A tyrosine on a β-strand, flanked by lysine, arginine and proline, is the most distinctive residue of this site on a winged helix DNA-binding domain-containing protein from Actinomycetes. Nearby helices add more arginines and a phenylalanine.

The target: MVDEQVRADRVSEQHPTTGLDDVVHQRHRLGILTIAAEAERVEFGYLRSTLDLTAGNLSRHITVLEESGLVQVDKGYDGRRPKTWVRITGVGRTALTNEMAALRALLTRHEESPAG

The starting design, a 90-residue helical minibinder: MTKEELLKEFAKEMKKVLKKRKPEVEEIRRKMKGKKSKEEIEDMVYELKYDVQEQAHEAMYDIAEAAGIDPDTDLFDLFEDKVIEIIKNQ

Predicted structure:
């Protein structure tokens, strides 16, 4: 009874994966955005170590995010030490929020499946 | 001291630093000649640049200070582009 109604409703709705964003939905870029969203700004070296990425791989993904307007990159010095700072933009926060909503919907659909 | 002279001094110091990384530099240049993907080559270049970036910026700071110039974002980028140029032999 309940199983048939739930199944019918899901067949008639758009699958949650249609709400995922190709720029955001990449394991490394999702990691960058979530870390950057937790702070005012985040340093390149912290991202590299926390996400266990090579500098080249991280730099490439930051460039993709920056070109899409989801992050802003600032370069400067802390004393004589060079620093690269990444901060999430308002557009980036919106994109991340939308991505998380899609992921939550997908998880909910999976958890409500009657097939064990 | 002119911008060109600053870059020449910086290039001298970075060639010394990168000489200690000769196998990595040679591997990158070898792959540039053999049809490897542009993305793979850029990853290797950026990784080497990151590994030597502290020495590069230390040299940049010292050269700029001797010339009476405060380093800024434009000078930062100019010197970093020079490191990439040296690694790629361009």
């Amino acid at each position: 009874m309940v199983d048939e109604q739930v199944r019918a409703d899901r067949v008639s709705e758009q699958h949650p994966t249609t709400g995922l964003d190709d720029v955001v939905h990449q394991r490394h870029r999702l990691g960058i955005l979530t870390i950057a969203a937790e702070a005012e700004r985040v340093e390149f070296g912290y991202l590299r170590s926390t996400l266990d990425l090579t500098a080249g791989n991280l730099s490439r993904h930051i460039t993709v995010l920056e070109e899409s307007g989801l992050v802003q990159v600032d370069k400067g010095y802390d004393g004589r030490r060079p620093k690269t700072w990444v901060r999430i933009t308002g557009v980036g926060r919106t994109a991340l929020t939308n991505e998380m909503a899609a992921l939550r919907a997908l998880l909910t659909r999976h958890e409500e499946s009657p097939a064990g | 001291m002119t911008k060109e002279e600053l870059l020449k001094e910086f290039a001298k110091e970075m060639k010394k630093v990168l000489k200690k990384r000769k196998p990595e530099v040679e591997e990158i240049r070898r792959k540039m000649k053999g049809k490897k993907s542009k993305e793979e080559i850029e990853d290797m270049v950026y990784e080497l640049k990151y590994d030597v970036q502290e020495q590069a910026h230390e040299a940049m700071y010292d050269i700029a200070e001797a010339a009476g110039i405060d380093p800024d974002t434009d000078l930062f980028d100019l010197f970093e582009d020079k490191v990439i140029e040296i690694i790629k032999n361009q």

Every structure here is predicted, and every outcome is inferred from those predictions without any measurement.

That tyrosine is target Y77, and the binder faces the site with its second and third helices. Each mutant is built on the current lead, initially the starting design.

## Mutant 1

Q: On binder helix 2, E39 and D62 form salt bridges with target R60 and R80, while Y50 rests against target F44, R48 and A55. What does E39L/Y50M/D62E do?

A: It scores below the starting design, which stays, and has no reliable predicted placement. Losing a salt bridge and an aromatic ring may both contribute.

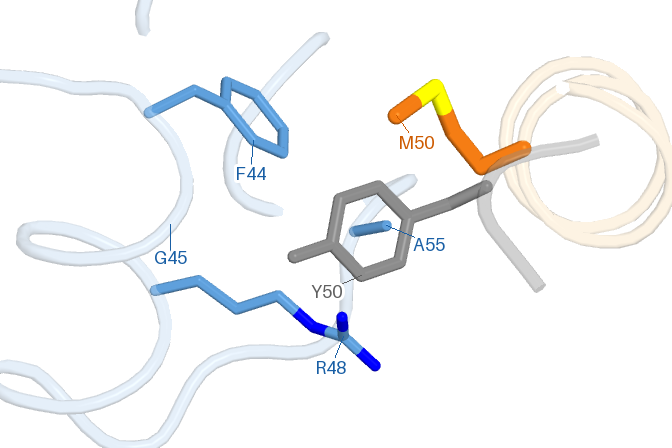
Y50M beside target F44, G45, R48 and A55, with the old side chain gray, the new one orange and target residues blue. Only one of the repeated predictions is pictured each time, with dashes for its possible hydrogen bonds; the text follows the consensus of the predictions, so the two can differ.

## Mutant 2

Q: Binder E54 pairs with target R81, H57 hydrogen-bonds to target Y77 and touches P82, and the binder's loop residue P71 also meets Y77. How does E54L/H57F/P71I fare?

A: It scores far above the start and becomes the current lead. L54 and F57 pack against target P82, while I71 and the backbone of F57 engage target Y77. Binder E47 and T73 gain hydrogen bonds to the target backbone. The proline and tyrosine rings probably suit nonpolar neighbors, though no single mutation can take the credit.

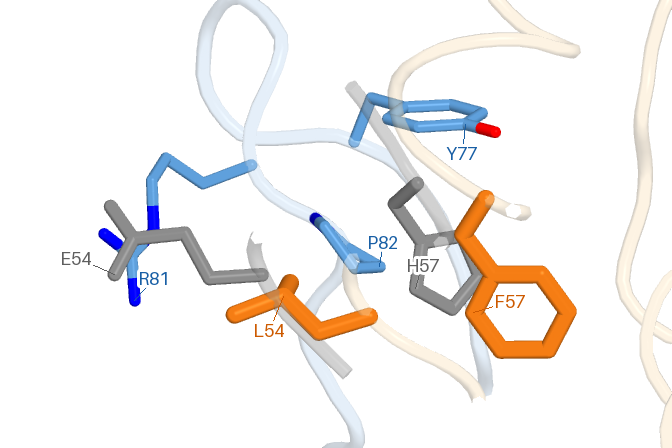
H57F and E54L with target Y77, R81 and P82.

## Mutant 3

Q: Binder L54 and F57 both touch target P82. What happens with L54E/F57D?

A: The mutant scores far below the current lead and is dropped. Its placement is uncertain, but carboxylates are plausibly poor partners for a proline ring, even with arginines nearby.

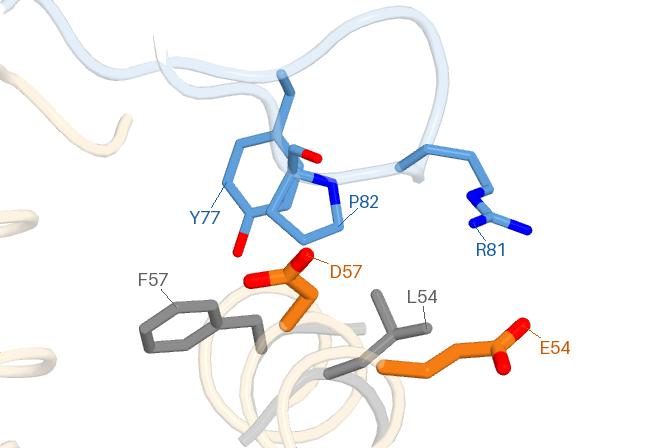
L54E/F57D overlaid on the lead's pose, near target Y77, R81 and P82.

## Mutant 4

Q: Binder D43 pairs with target R60, Y50 covers target F44 and A55, and the backbone of E58 bonds to target R80. What about D43G/Y50V/E58R?

A: It scores far below the current lead, with no dependable arrangement to inspect. Glycine may loosen the helix, valine covers less surface, and arginine brings positive charge toward a positive patch. Any of these could matter.

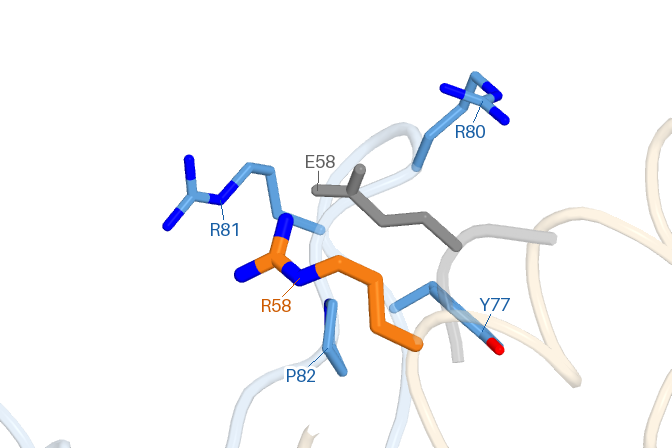
E58R overlaid on the lead's pose, near target Y77, R80, R81 and P82.

## Mutant 5

Q: Binder L6, on helix 1, has no lasting target contact, whereas F57 meets target Y77 and P82. Where does L6E/F57D land?

A: Far below the current lead, and without a clear docking position. Losing the ring at 57 is again a suspect, although glutamate at 6 might also disturb the binder's fold.

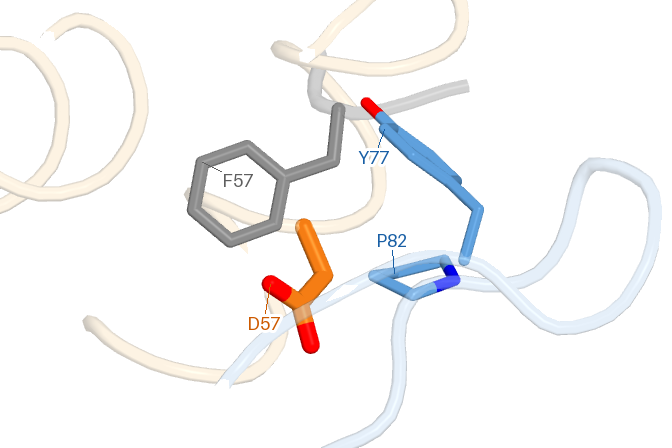
F57D overlaid on the lead's pose, near target Y77 and P82.

## Mutant 6

Q: Binder D43 lies against target G56 and R60, and Y50 against target F44 and A55. What follows from D43A/Y50F?

A: This pair scores far below the current lead, and its contacts cannot be trusted. The lost salt bridge to target R60 is a plausible cause, but the missing tyrosine hydroxyl cannot be ruled out.

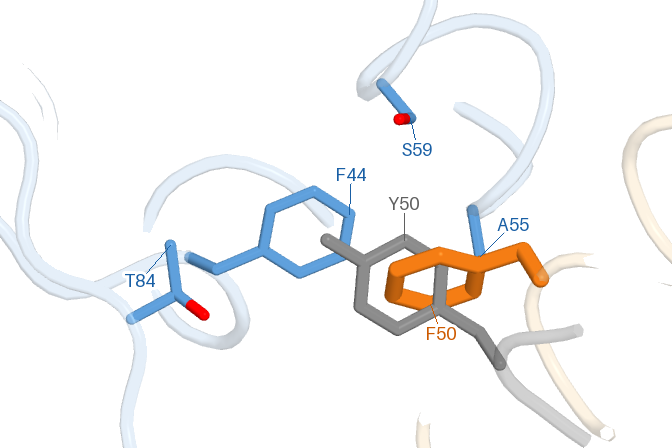
Y50F overlaid on the lead's pose, near target F44, A55, S59 and T84.

## Mutant 7

Q: Binder E47 hydrogen-bonds to the backbone of target A55 and G56, and E58 meets target R80. How does E47D/E58H compare?

A: It scores far below the current lead and finds no convincing placement. Aspartate keeps the charge but is one carbon shorter, so it may fail to reach the target backbone. The histidine's share is unresolved.

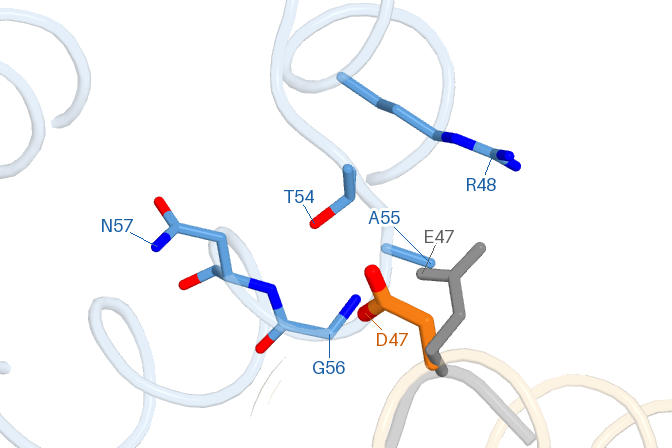
E47D overlaid on the lead's pose, near target R48, T54, A55, G56 and N57.

## Mutant 8

Q: On binder helix 2, K38 makes no consistent target contact, while F57 sits on target P82. What does K38E/F57D bring?

A: It scores far below the current lead, its position unresolved. Three mutants containing F57D have now fallen with different companions, which suggests that aspartate is unsuitable here without isolating it.

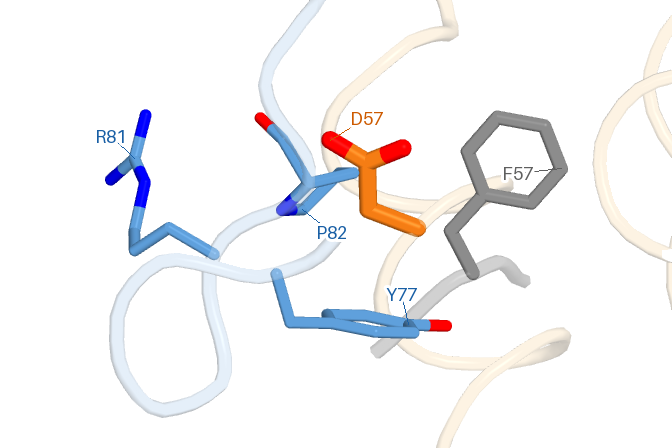
F57D overlaid on the lead's pose, near target Y77, R81 and P82.

## Mutant 9

Q: Binder M32, on helix 1, has no regular target partner, and E39 forms a salt bridge with target R60. What is the effect of M32L/E39Y?

A: It scores above the current lead and replaces it. Y39 lies across target G56, S59 and R60 and hydrogen-bonds to T63, while L32 still has no steady contact. The binder shifts: its E42 reaches target A55 and G56, and its D43 trades target R60 for a hydrogen bond to T54. A flat ring may fit well over the helix surface that glycine leaves open, though L32 could contribute indirectly.

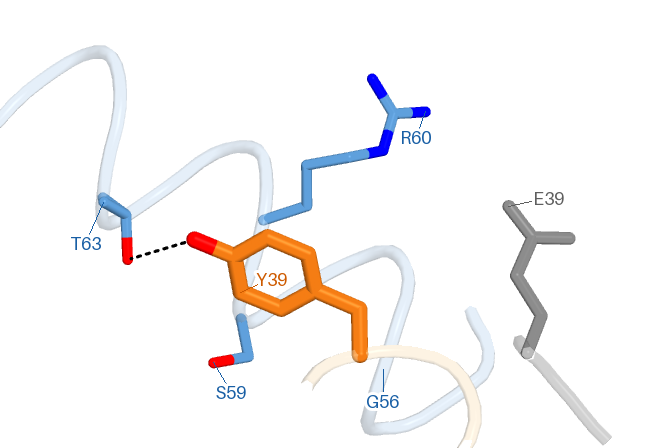
E39Y with target G56, S59, R60 and T63, the previous binder overlaid on the new pose.

## Mutant 10

Q: Binder E42 now touches target A55 and G56, and F76, on helix 3, nestles among target K75, G76, Y77 and P82. How does E42R/F76L do?

A: It scores far below the current lead, with no trustworthy predicted complex. Leucine may fill the space less fully than a ring, and arginine may be repelled by this basic site.

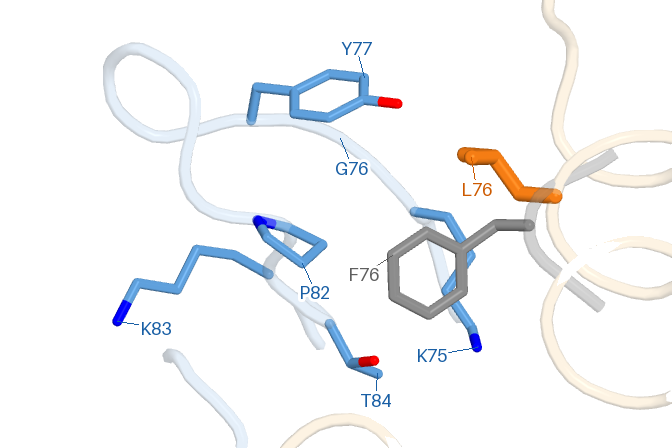
F76L with target K75, G76, Y77, P82, K83 and T84.

## Mutant 11

Q: Binder D43 hydrogen-bonds to target T54 and the G56 backbone, while Y46 leans on target F44, R48 and A55. What comes of D43M/Y46F?

A: The result is far below the current lead, and the placement is doubtful. Methionine cannot reproduce aspartate's hydrogen bonds, a likely cost, although binder position 46 also loses its hydroxyl.

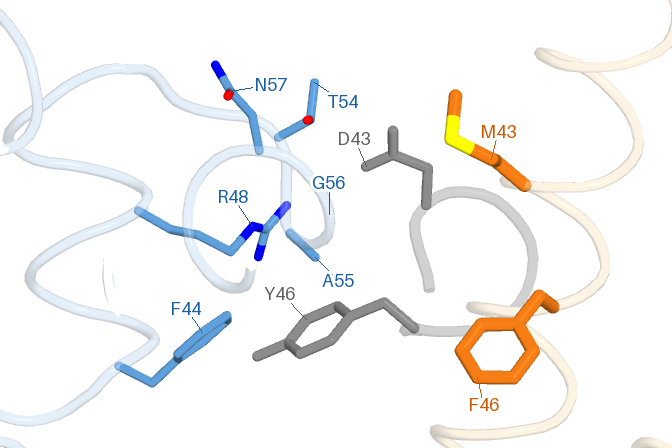
D43M/Y46F overlaid on the lead's pose, near target F44, R48, T54, A55, G56 and N57.

## Mutant 12

Q: Binder Y50 touches target P82, Y61 lies along target R80, and F76 meets the strands around target Y77. What does Y50E/Y61E/F76Q do?

A: It scores far below the current lead and cannot be docked with confidence. Added negative charge apparently does not make up for three lost aromatic rings, even against a basic target.

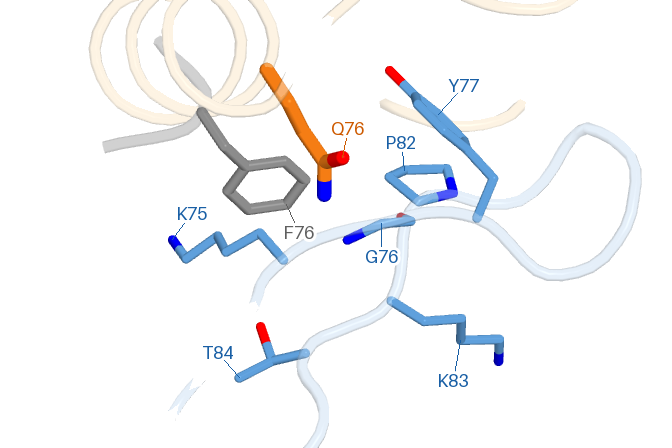
F76Q with target K75, G76, Y77, P82, K83 and T84.

## Mutant 13

Q: Binder Q53 touches target P82 and bonds through its backbone to target Y77, and binder D77 pairs with target K75. What about Q53I/D77Q?

A: This mutant scores far below the current lead, leaving no reliable contacts to read. Branched isoleucine might crowd the target's rings, or glutamine might fit poorly beside the lysine.

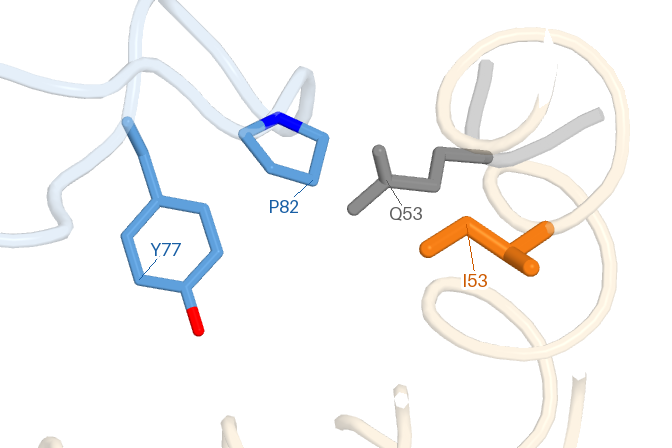
Q53I with target Y77 and P82.

## Mutant 14

Q: Binder Q53 and F76 both contact target Y77 and P82, and binder E80 forms a salt bridge with target K75. Where does Q53M/F76Q/E80D land?

A: It scores far below the current lead. M53 only grazes target P82, Q76 retains just target K75, and D80 scarcely reaches that lysine. Other contacts rearrange, with binder L54 leaving target P82 and F57 meeting it. Thinner packing on the strands and the lost salt bridge probably outweigh the gains.

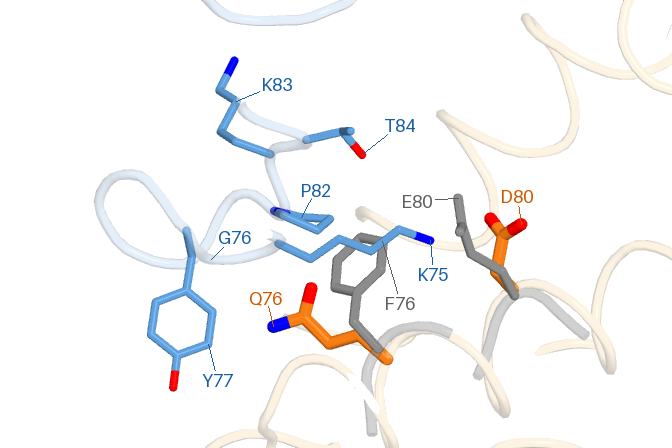
F76Q and E80D with target K75, G76, Y77, P82, K83 and T84.

## Mutant 15

Q: Binder M14, on helix 1, has no persistent target contact, and D77, on helix 3, pairs with target K75. How does M14A/D77N fare?

A: It scores above the current lead and takes its place. N77 hydrogen-bonds to target K75, and A14 gains no steady contact. A charge at binder position 77 seems dispensable, perhaps because binder E80 still pairs with the lysine. The contacts do not explain the improvement itself.

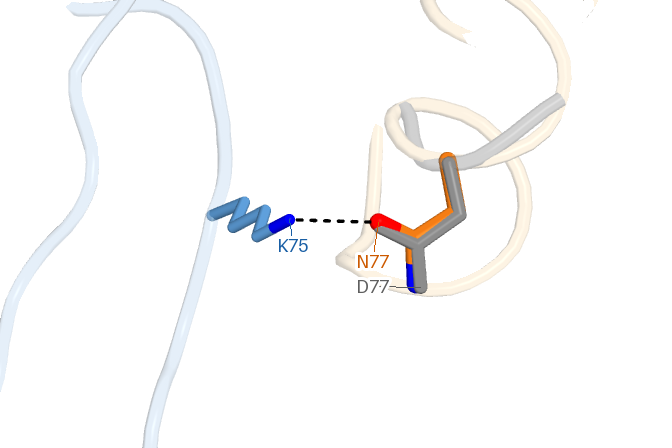
D77N with target K75.

## Mutant 16

Q: Binder E42 touches target A55 and G56, L54 spans target R80, R81 and P82, and E58 meets target R80. What happens with E42F/L54V/E58H?

A: It scores about level with the current lead, which is kept. F42 adds contact with target S59 and H58 hydrogen-bonds to target R80, but V54 retains only target P82. Binder F57 and F79 also lose touch with target R80 and Y77, respectively. Gains and losses may cancel.

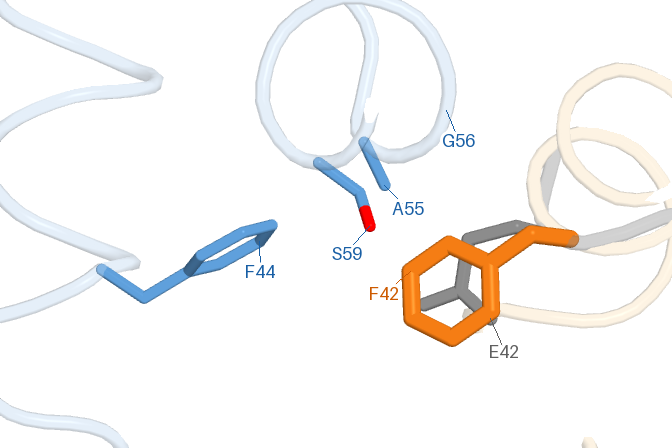
E42F with target F44, A55, G56 and S59.

## Mutant 17

Q: Binder F10 brushes target Y77, Y39 covers target G56, S59 and R60, and E80 pairs with target K75. What does F10V/Y39E/E80W yield?

A: It scores far below the current lead, with no settled placement. Removing the ring at 39 and the salt bridge at 80 could weaken both ends of the modelled interface, and valine may underfill the binder's core.

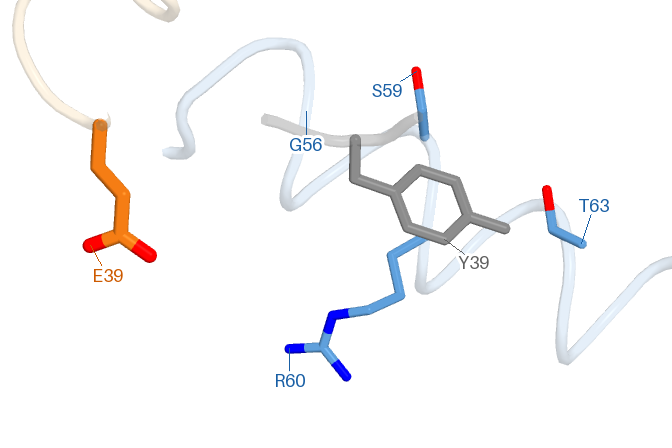
Y39E overlaid on the lead's pose, near target G56, S59, R60 and T63.

## Mutant 18

Q: Binder D43 bonds to target T54 and the backbone of A55 and G56, E47 pairs with target R48, and Q53 meets target Y77 and P82. How does D43A/E47I/Q53N compare?

A: It scores far below the current lead, and its position is uncertain. Alanine and isoleucine cannot make the acids' polar contacts, a likely reason, though the shorter asparagine may matter too.

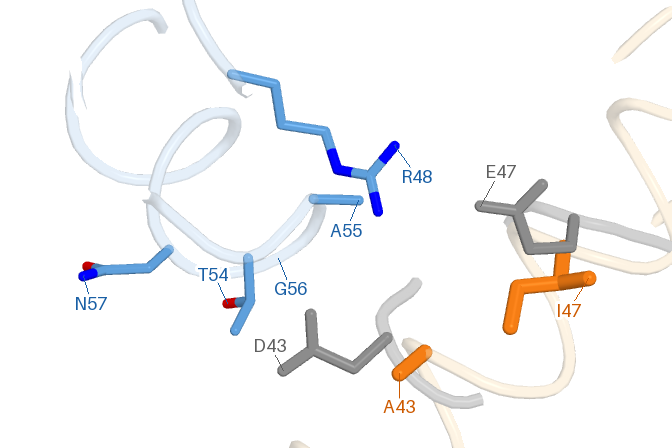
D43A and E47I overlaid on the lead's pose, near target R48, T54, A55, G56 and N57.

## What the target wants

The best design is mutant 15, which carries M14A/M32L/E39Y/E54L/H57F/P71I/D77N and scores far above the start, with a confidently predicted interface.

Its sequence: MTKEELLKEFAKEAKKVLKKRKPEVEEIRRKLKGKKSKYEIEDMVYELKYDVQLQAFEAMYDIAEAAGIDIDTDLFNLFEDKVIEIIKNQ

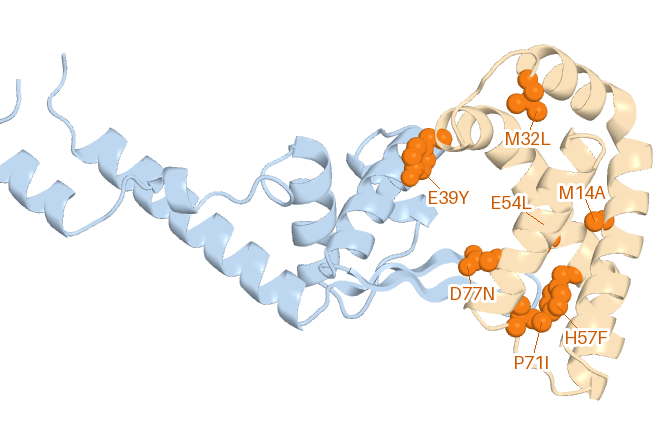
The final complex, with the target pale blue, the binder pale orange and side chains that differ from the start as orange spheres.

The predictions favor nonpolar and aromatic cover around target Y77, R80 and P82, supplied by binder Y50, L54, F57, Y61, I71, F76 and F79, with Q53 alongside. Against the target's helices they favor rings at binder positions 39 and 46.

They also favor well-placed polar groups: binder D43 toward target T54 and the adjacent backbone, binder E47 toward target R48, and binder E80 toward target K75, with a neutral hydrogen-bonding partner sufficient at binder position 77. Binder positions 42, 54 and 58 allow some variation, although 54 stays nonpolar in the mutant that shows this.

Because the mutations come in groups, the cautions are inferences. The predictions argue against replacing the rings at binder positions 57 and 76 with polar or smaller groups, removing D43, shortening E47 or E80, and adding arginines opposite this basic surface. Despite the target's positive charge, they do not favor trading packing for extra acids.